# A nanobody against a DUF6262 family protein

A glutamate sits amid lysines and leucines on a helix of the target, a DUF6262 family protein from Lachnospiraceae. The starting nanobody meets it with both its CDR1 and CDR3 loops. All structures and binding outcomes here are predictions, with no measurements behind them.

Target: MMSKNISGLIKRNADLSAEKELNVKKALEKLKKSKKAFSVSEVCREAGVSRQYLHKHPDLLELVYKVSNTSSRSGKRNKDSMETHISILKATIREKDREIERLKRQHESNESYKEKYELAQAKIKELEMQLEEAYSLNLPTSL

Starting nanobody: QVQLQESGGGLVQPGGSLRLSCAASGTIIEIYNFGWYRQAPGKERELVASIRSNGRTNYAESVEGRFTISRDNVKNTLYLQMNSLKPEDTAMYYCRDNDRNSWGQGTQVTVSS

The two are predicted to dock like this:
């Protein structure tokens, strides 16, 4: 009984979060299509979400900045706002660089194993084809 | 209103390659999560590869290392590069907008000698 109630609550909360994420994406698409500069605040207002929600979802916030950057011509923002945005981006870059390095090490380990396996399979297939060709042409003395 | 049109399927020999395309209209693919799915006869439709709006990709274990999902945000087109194809890759391939549950009509890939 208790586990069923918790499972249902977890699913409902995931559905609500997915719905908010979709609303942000729809708002972002609408604002981008308008060809006008827009801010994070405008995205939040259009999507019906708080700025706190976006701060708790950094991948979504990063998407908003990326998409708004390509449509913005409002380059005369005040200097403090621009410096704050640059600082946030620099911190995000450092965190992403660390994540990239961790993923590279994990990928190299996985790819090394996969690469060895793939190469061995390719070699086996090559040898099997050579053996079959030898049988079809004539019986080589070694086979 | 989102319309997805797949192309690039066909008949290919084992070990061959194909590149599938999914032209999207009525949407900006950069913003949404997309995926390639496949369905072999008598089997359930399964995820092959996905690409999130932030560019992160995921692959089914059966295709990892052989298939590559990508997109061109200028052409608004999603791709699936399929290398080292095997008979078990034979299926109808679909692209999907995973945020809005929109599907293309599919393109047939047949791997047979």
């Amino acid at each position: 009984m208790m586990s069923k109630n918790i499972s249902g609550l977890i699913k409902r909360n995931a559905d609500l979060s997915a719905e908010k994420e979709l609303n942000v994406k729809k708002a972002l698409e609408k604002l981008k299509k308008s060809k006008k500069a827009f801010s994070v605040s405008e995205v939040c207002r259009e999507a019906g979400v708080s700025r706190q929600y976006l701060h708790k979802h950094p991948d979504l916030l990063e998407l908003v900045y990326k998409v708004s950057n390509t449509s913005s011509r409002s380059g005369k923002r005040n200097k403090d706002s621009m410096e704050t945005h640059i600082s946030i981006l620099k911190a995000t870059i450092r965190e992403k660089d660390r994540e990239i390095e961790r993923l590279k090490r994990q990928h190299e380990s996985n790819e090394s194993y996969k690469e060895k396996y793939e190469l061995a399979q390719a070699k086996i297939k090559e040898l099997e084809m050579q053996l079959e060709e030898a049988y079809s042409l004539n019986l080589p003395t070694s086979l | 209103q989102v319309q997805l049109q797949e192309s690039g399927g066909g008949l290919v020999q084992p070990g061959g390659s194909l590149r599938l395309s999914c032209a999207a209209s009525g949407t900006i693919i950069e913003i949404y999560n997309f995926g390639w799915y496949r369905q072999a006869p008598g089997k359930e439709r399964e995820l092959v590869a996905s690409i999130r709006s932030n560019g992160r990709t995921n692959y089914a274990e059966s295709v990892e290392g052989r298939f590559t999902i990508s997109r061109d945000n200028v052409k608004n087109t999603l791709y699936l590069q399929m290398n080292s194809l095997k008979p078990e890759d034979t299926a109808m391939y679909y692209c999907r907008d995973n945020d809005r549950n929109s599907w293309g009509q599919g393109t047939q890939v047949t791997v047979s000698s």

Numbering runs sequentially along each chain, not by an antibody scheme. Each step mutates the nanobody and is compared with the incumbent, the best design so far.

## The CDR1 ring and its surroundings

What does p.Tyr32Ile do? The binder's Tyr32 lies against target Leu22, Lys25 and Glu29, and hydrogen-bonds to that glutamate. The result is a large predicted loss, with no reliable placement on the target. A short, branched side chain probably cannot cover the same surface as a ring.

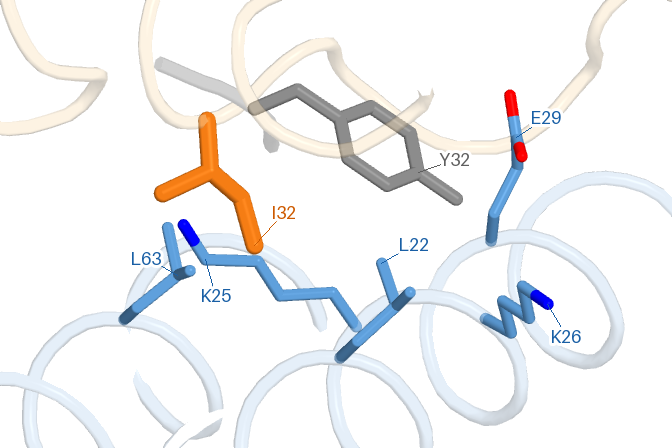
p.Tyr32Ile overlaid on the earlier pose, with the old side chain gray, the new one orange and target residues, including Leu22, Lys25 and Glu29, blue. Each close-up shows one of several predicted models, with close polar atoms joined by dashes; a bond that most other predictions lack is treated as absent in the text.

How does p.Ile29Val/p.Tyr32Phe/p.Asn54Ser fare? Besides Tyr32, this replaces binder Ile29, which has no lasting target contact, and Asn54 in CDR2, which grazes target Asp59. The variant ranks far lower. Its binding position is uncertain, and the three effects cannot be separated.

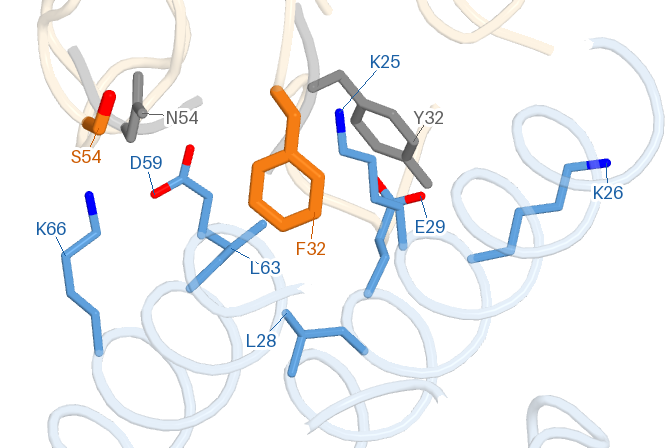
p.Tyr32Phe/p.Asn54Ser overlaid on the earlier pose, near target Lys25, Glu29 and Asp59.

Can p.Tyr32His supply the packing and hydrogen bond of tyrosine? Predicted binding is sharply reduced, and no convincing complex emerges. Histidine is aromatic, but may be too small and polar for target Leu22 and the hydrocarbon stem of Lys25.

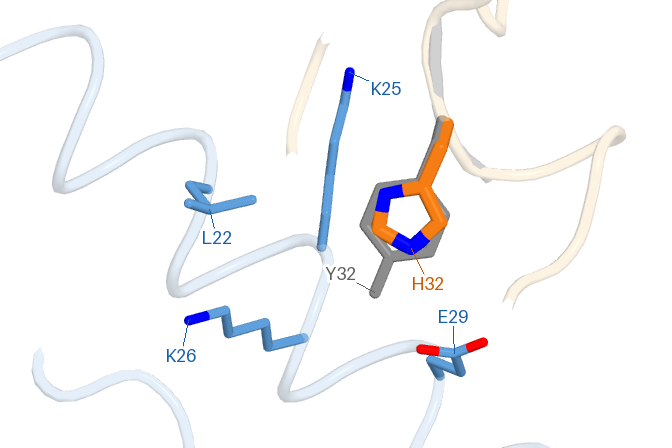
p.Tyr32His overlaid on the earlier pose, beside target Leu22, Lys25 and Glu29.

## CDR1 along the target helices

What follows from p.Ile31Leu? The binder's Ile31 nestles against target Lys25, Leu28 and Glu29. The mutation is predicted to be harmful. Leucine keeps Leu28 and Glu29 but trades Lys25 for Leu63, while binder Glu30 and Asp99 stop packing against target Lys66 and Lys25, respectively. Moving the side chain's branch point seems to disturb the wider fit.

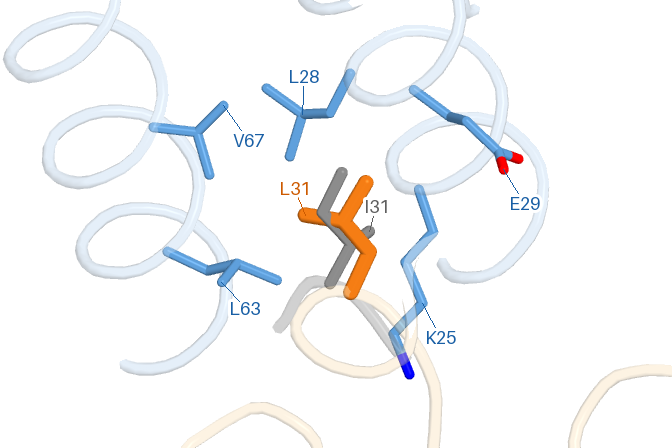
p.Ile31Leu among target Lys25, Leu28, Glu29 and Leu63.

What about p.Glu30Ser? The binder's Glu30 rests against target Lys66 and forms a salt bridge with it. This step brings a large predicted loss and leaves the docking unresolved. Serine is short and uncharged, so it likely gives up a useful attraction to this lysine-rich surface.

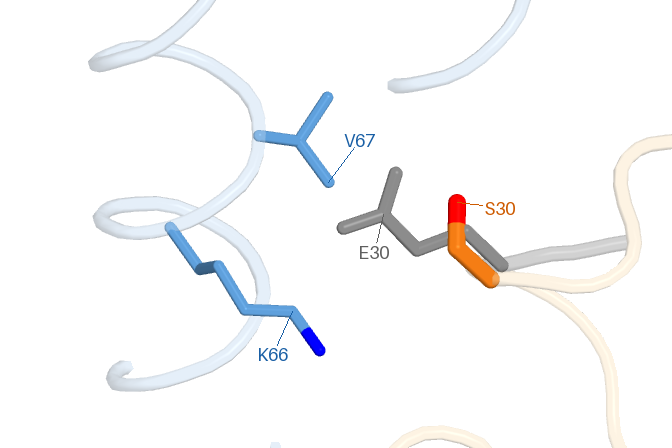
p.Glu30Ser overlaid on the earlier pose, near target Lys66 and Val67.

How does p.Tyr32Gln compare with the ring that spans target Leu22, Lys25 and Glu29? It ranks far lower, with no dependable binding arrangement. Glutamine can donate a hydrogen bond, but that apparently cannot replace a broad, largely nonpolar face.

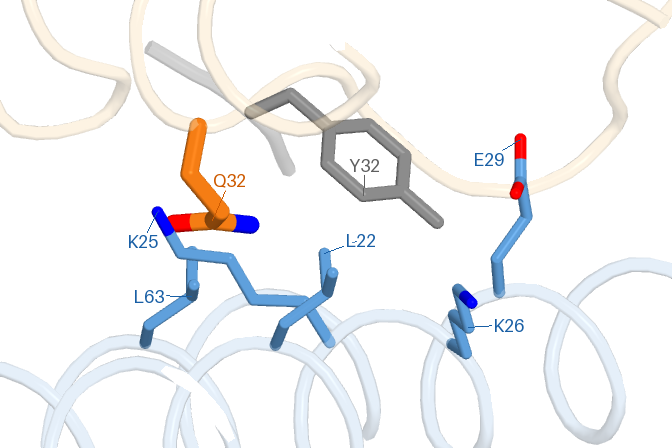
p.Tyr32Gln overlaid on the earlier pose, beside target Leu22, Lys25 and Glu29.

What happens when p.Ile31Phe brings a ring to isoleucine's place by target Lys25, Leu28 and Glu29? It is predicted to be strongly deleterious. No trustworthy pose is found, perhaps because the space cannot take a rigid, bulky group.

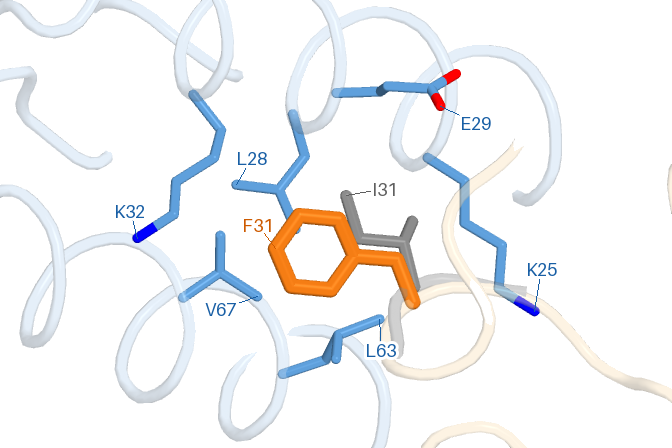
p.Ile31Phe overlaid on the earlier pose, among target Lys25, Leu28, Glu29 and Val67.

And p.Ile31Asp, which puts a charge where isoleucine meets the same three residues? Predicted binding is greatly reduced, and the nanobody finds no clear position. Although target Lys25 is close, a carboxylate probably suits neither the nonpolar Leu28 nor the negative Glu29.

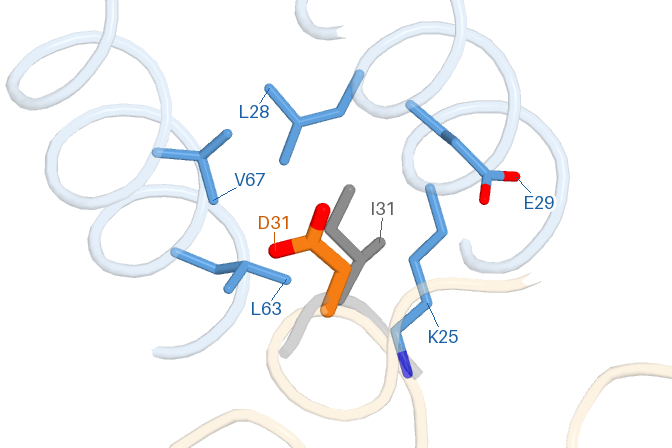
p.Ile31Asp overlaid on the earlier pose, among target Lys25, Leu28 and Glu29.

## CDR1 together with CDR2

What comes of p.Tyr32Phe/p.Asn54Ser/p.Thr57Ile? The binder's Tyr32 packs and hydrogen-bonds as before, Asn54 skims target Asp59, and Thr57 makes no persistent contact. The combination is a predicted gain, and all three mutations enter the incumbent.

Phe32 packs against target Lys25 and Glu29 without the hydrogen bond, while Ser54 and Ile57 hold no stable contact. Binder Ile31 now reaches target Val67, and binder Arg56 no longer lies near the like-charged target Lys96. These shifts may help, but no single mutation can be credited. The earlier triple shared Phe32 and Ser54, so carrying Val29, lacking Ile57, or both must account for the contrast, which the contacts do not explain.

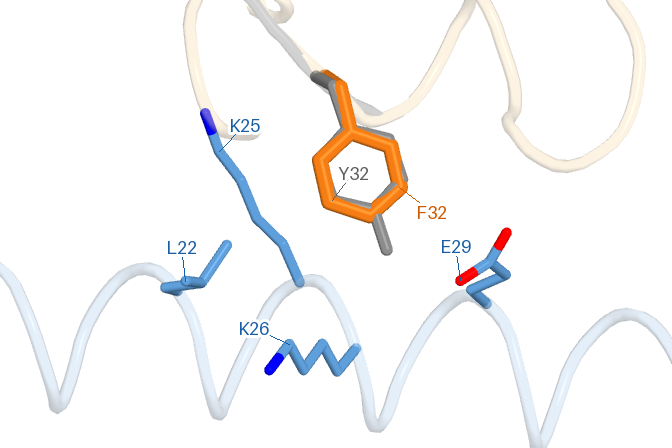
p.Tyr32Phe beside target Leu22, Lys25 and Glu29.

## The start of CDR1

What is the effect of p.Ile28Asp? In the incumbent, binder Ile28 leans on target Glu29 and Lys32. Predicted binding is improved, and Asp28 is carried forward. It gives up Glu29 but still packs against target Lys32 and adds a salt bridge to it. Pairing with the lysine's charge plausibly offers more than nonpolar contact alone.

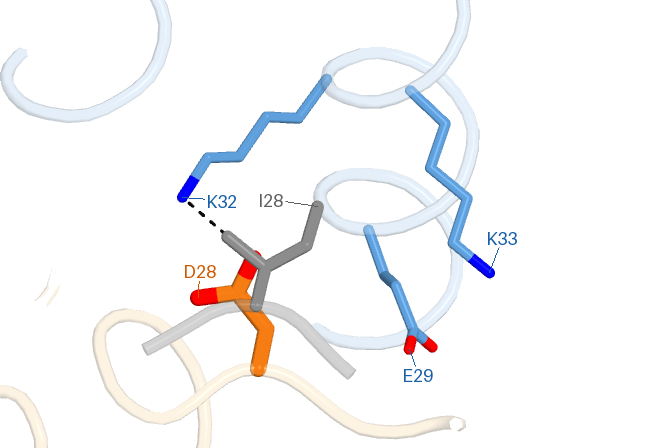
p.Ile28Asp near target Glu29, Lys32 and Lys33.

Where does p.Asp28Thr/p.Phe34Met/p.Asn101Gly lead? The binder's Asp28 pairs with target Lys32, whereas its Phe34 and CDR3 Asn101 have no regular target contact. The variant ranks far lower. Thr28 packs against target Glu29 and hydrogen-bonds to it through both backbone and side chain, and binder Phe32 picks up target Lys26. The missing salt bridge may be the cost, though Met34 and Gly101, still without steady contacts, could alter the nanobody's own shape.

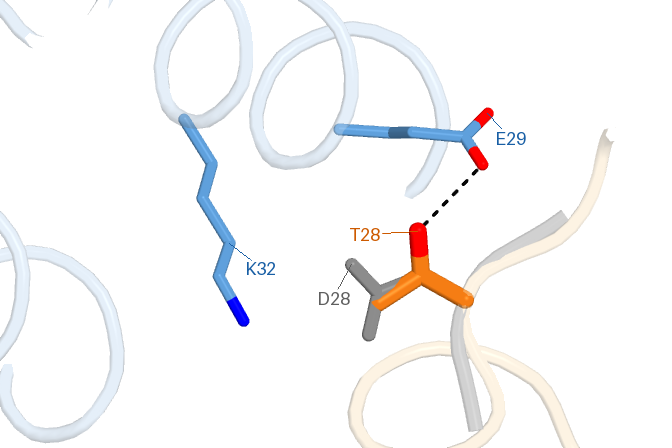
p.Asp28Thr near target Glu29 and Lys32.

## The middle of CDR1 and nearby CDR2

How does p.Phe32Trp perform? In this incumbent, binder Phe32 covers target Leu22, Lys25 and Glu29. The step is a predicted loss. Tryptophan keeps those contacts, adds target Lys26 and hydrogen-bonds to Glu29, but binder Asn33 loses its hydrogen bond to target Lys25. The larger ring may gain contacts at its neighbor's expense.

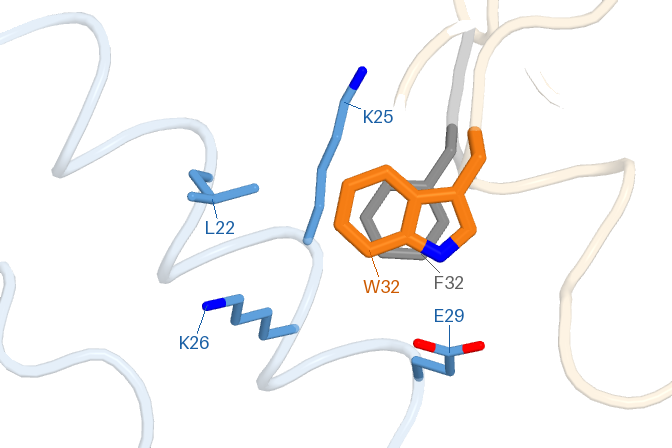
p.Phe32Trp against target Leu22, Lys25, Lys26 and Glu29.

What does p.Ile31Asp/p.Ser54Ala/p.Arg56His yield? The binder's Ile31 sits against target Lys25, Leu28 and Glu29, Ser54 just brushes target Lys66, and Arg56 has no consistent partner. The set is predicted to be very harmful and gives no credible docking. Asp31 alone did similarly in the starting design, making it the likely cause.

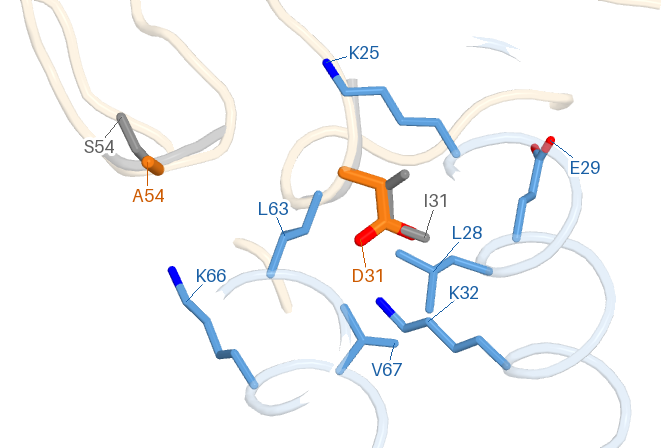
p.Ile31Asp/p.Ser54Ala overlaid on the earlier pose, near target Leu28, Glu29 and Lys66.

How is p.Glu30Gln/p.Ile31Asp/p.Phe32Arg received? The binder's Glu30 now forms its salt bridge with target Lys32, while Ile31 and Phe32 cover the patch from target Leu22 to Glu29. Predicted binding is steeply reduced, and the pose is undetermined. Neutralizing an acid and charging two nonpolar positions could each contribute.

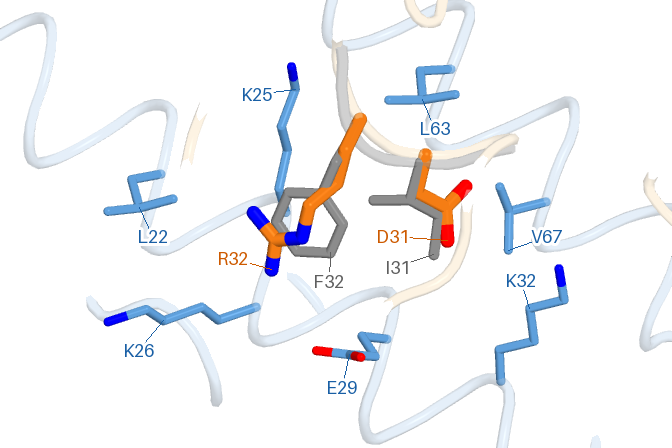
p.Ile31Asp/p.Phe32Arg overlaid on the earlier pose, near target Leu22, Lys25, Leu28 and Glu29.

What results from p.Ile31Trp/p.Phe32Trp/p.Arg56Lys? The binder's Ile31 and Phe32 share target Lys25 and Glu29, and Arg56 has no fixed contact. A large predicted loss follows, without a well-defined complex. Adjacent tryptophans probably crowd the helix, in keeping with the separate results for Phe31 and Trp32.

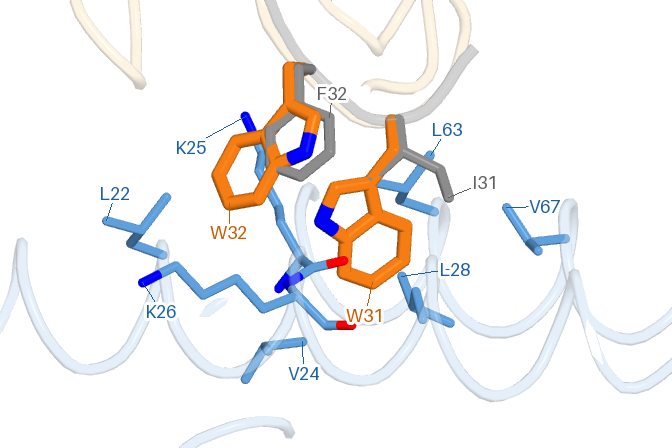
p.Ile31Trp/p.Phe32Trp overlaid on the earlier pose, near target Leu22, Lys25 and Leu28.

## The whole interface

The best design carries p.Ile28Asp/p.Tyr32Phe/p.Asn54Ser/p.Thr57Ile. It ranks far higher than the start, and its predicted interface is moderately confident.

Final nanobody: QVQLQESGGGLVQPGGSLRLSCAASGTDIEIFNFGWYRQAPGKERELVASIRSSGRINYAESVEGRFTISRDNVKNTLYLQMNSLKPEDTAMYYCRDNDRNSWGQGTQVTVSS

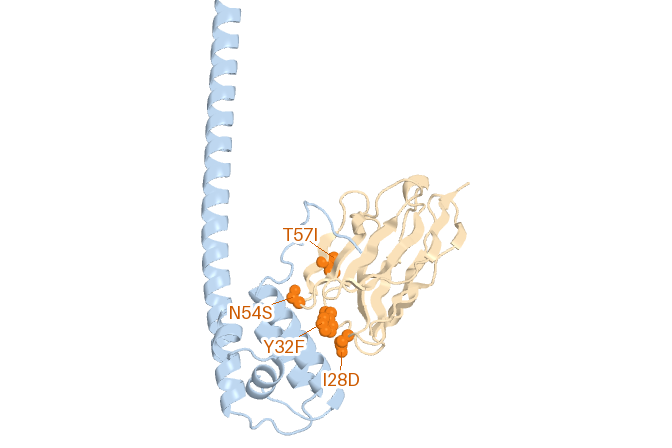
The final complex, with the target pale blue, the binder pale orange and side chains that differ from the start as orange spheres.

The predictions favor a closely fitted nonpolar center. Binder position 31 does best with isoleucine, against target Lys25, Leu28 and Glu29. Position 32 favors a six-membered aromatic ring over target Leu22, Lys25 and Glu29, and the best design needs no hydroxyl there.

Around this center, the models favor complementary charges. Acids at binder positions 28 and 30 pair with target Lys32. Other contacts persist but were never tested by mutation: binder Asp99 and Arg100 form salt bridges with target Lys25 and Glu29, respectively, binder Asn33 hydrogen-bonds to target Lys25, and binder Ser53 rests on target Leu63. The binder's framework Arg71 remains near the like-charged target Lys66.

On these predictions, avoid removing the acids at binder positions 28 and 30, changing the branching, bulk or charge at 31, or placing a nonaromatic, more polar or oversized side chain at 32.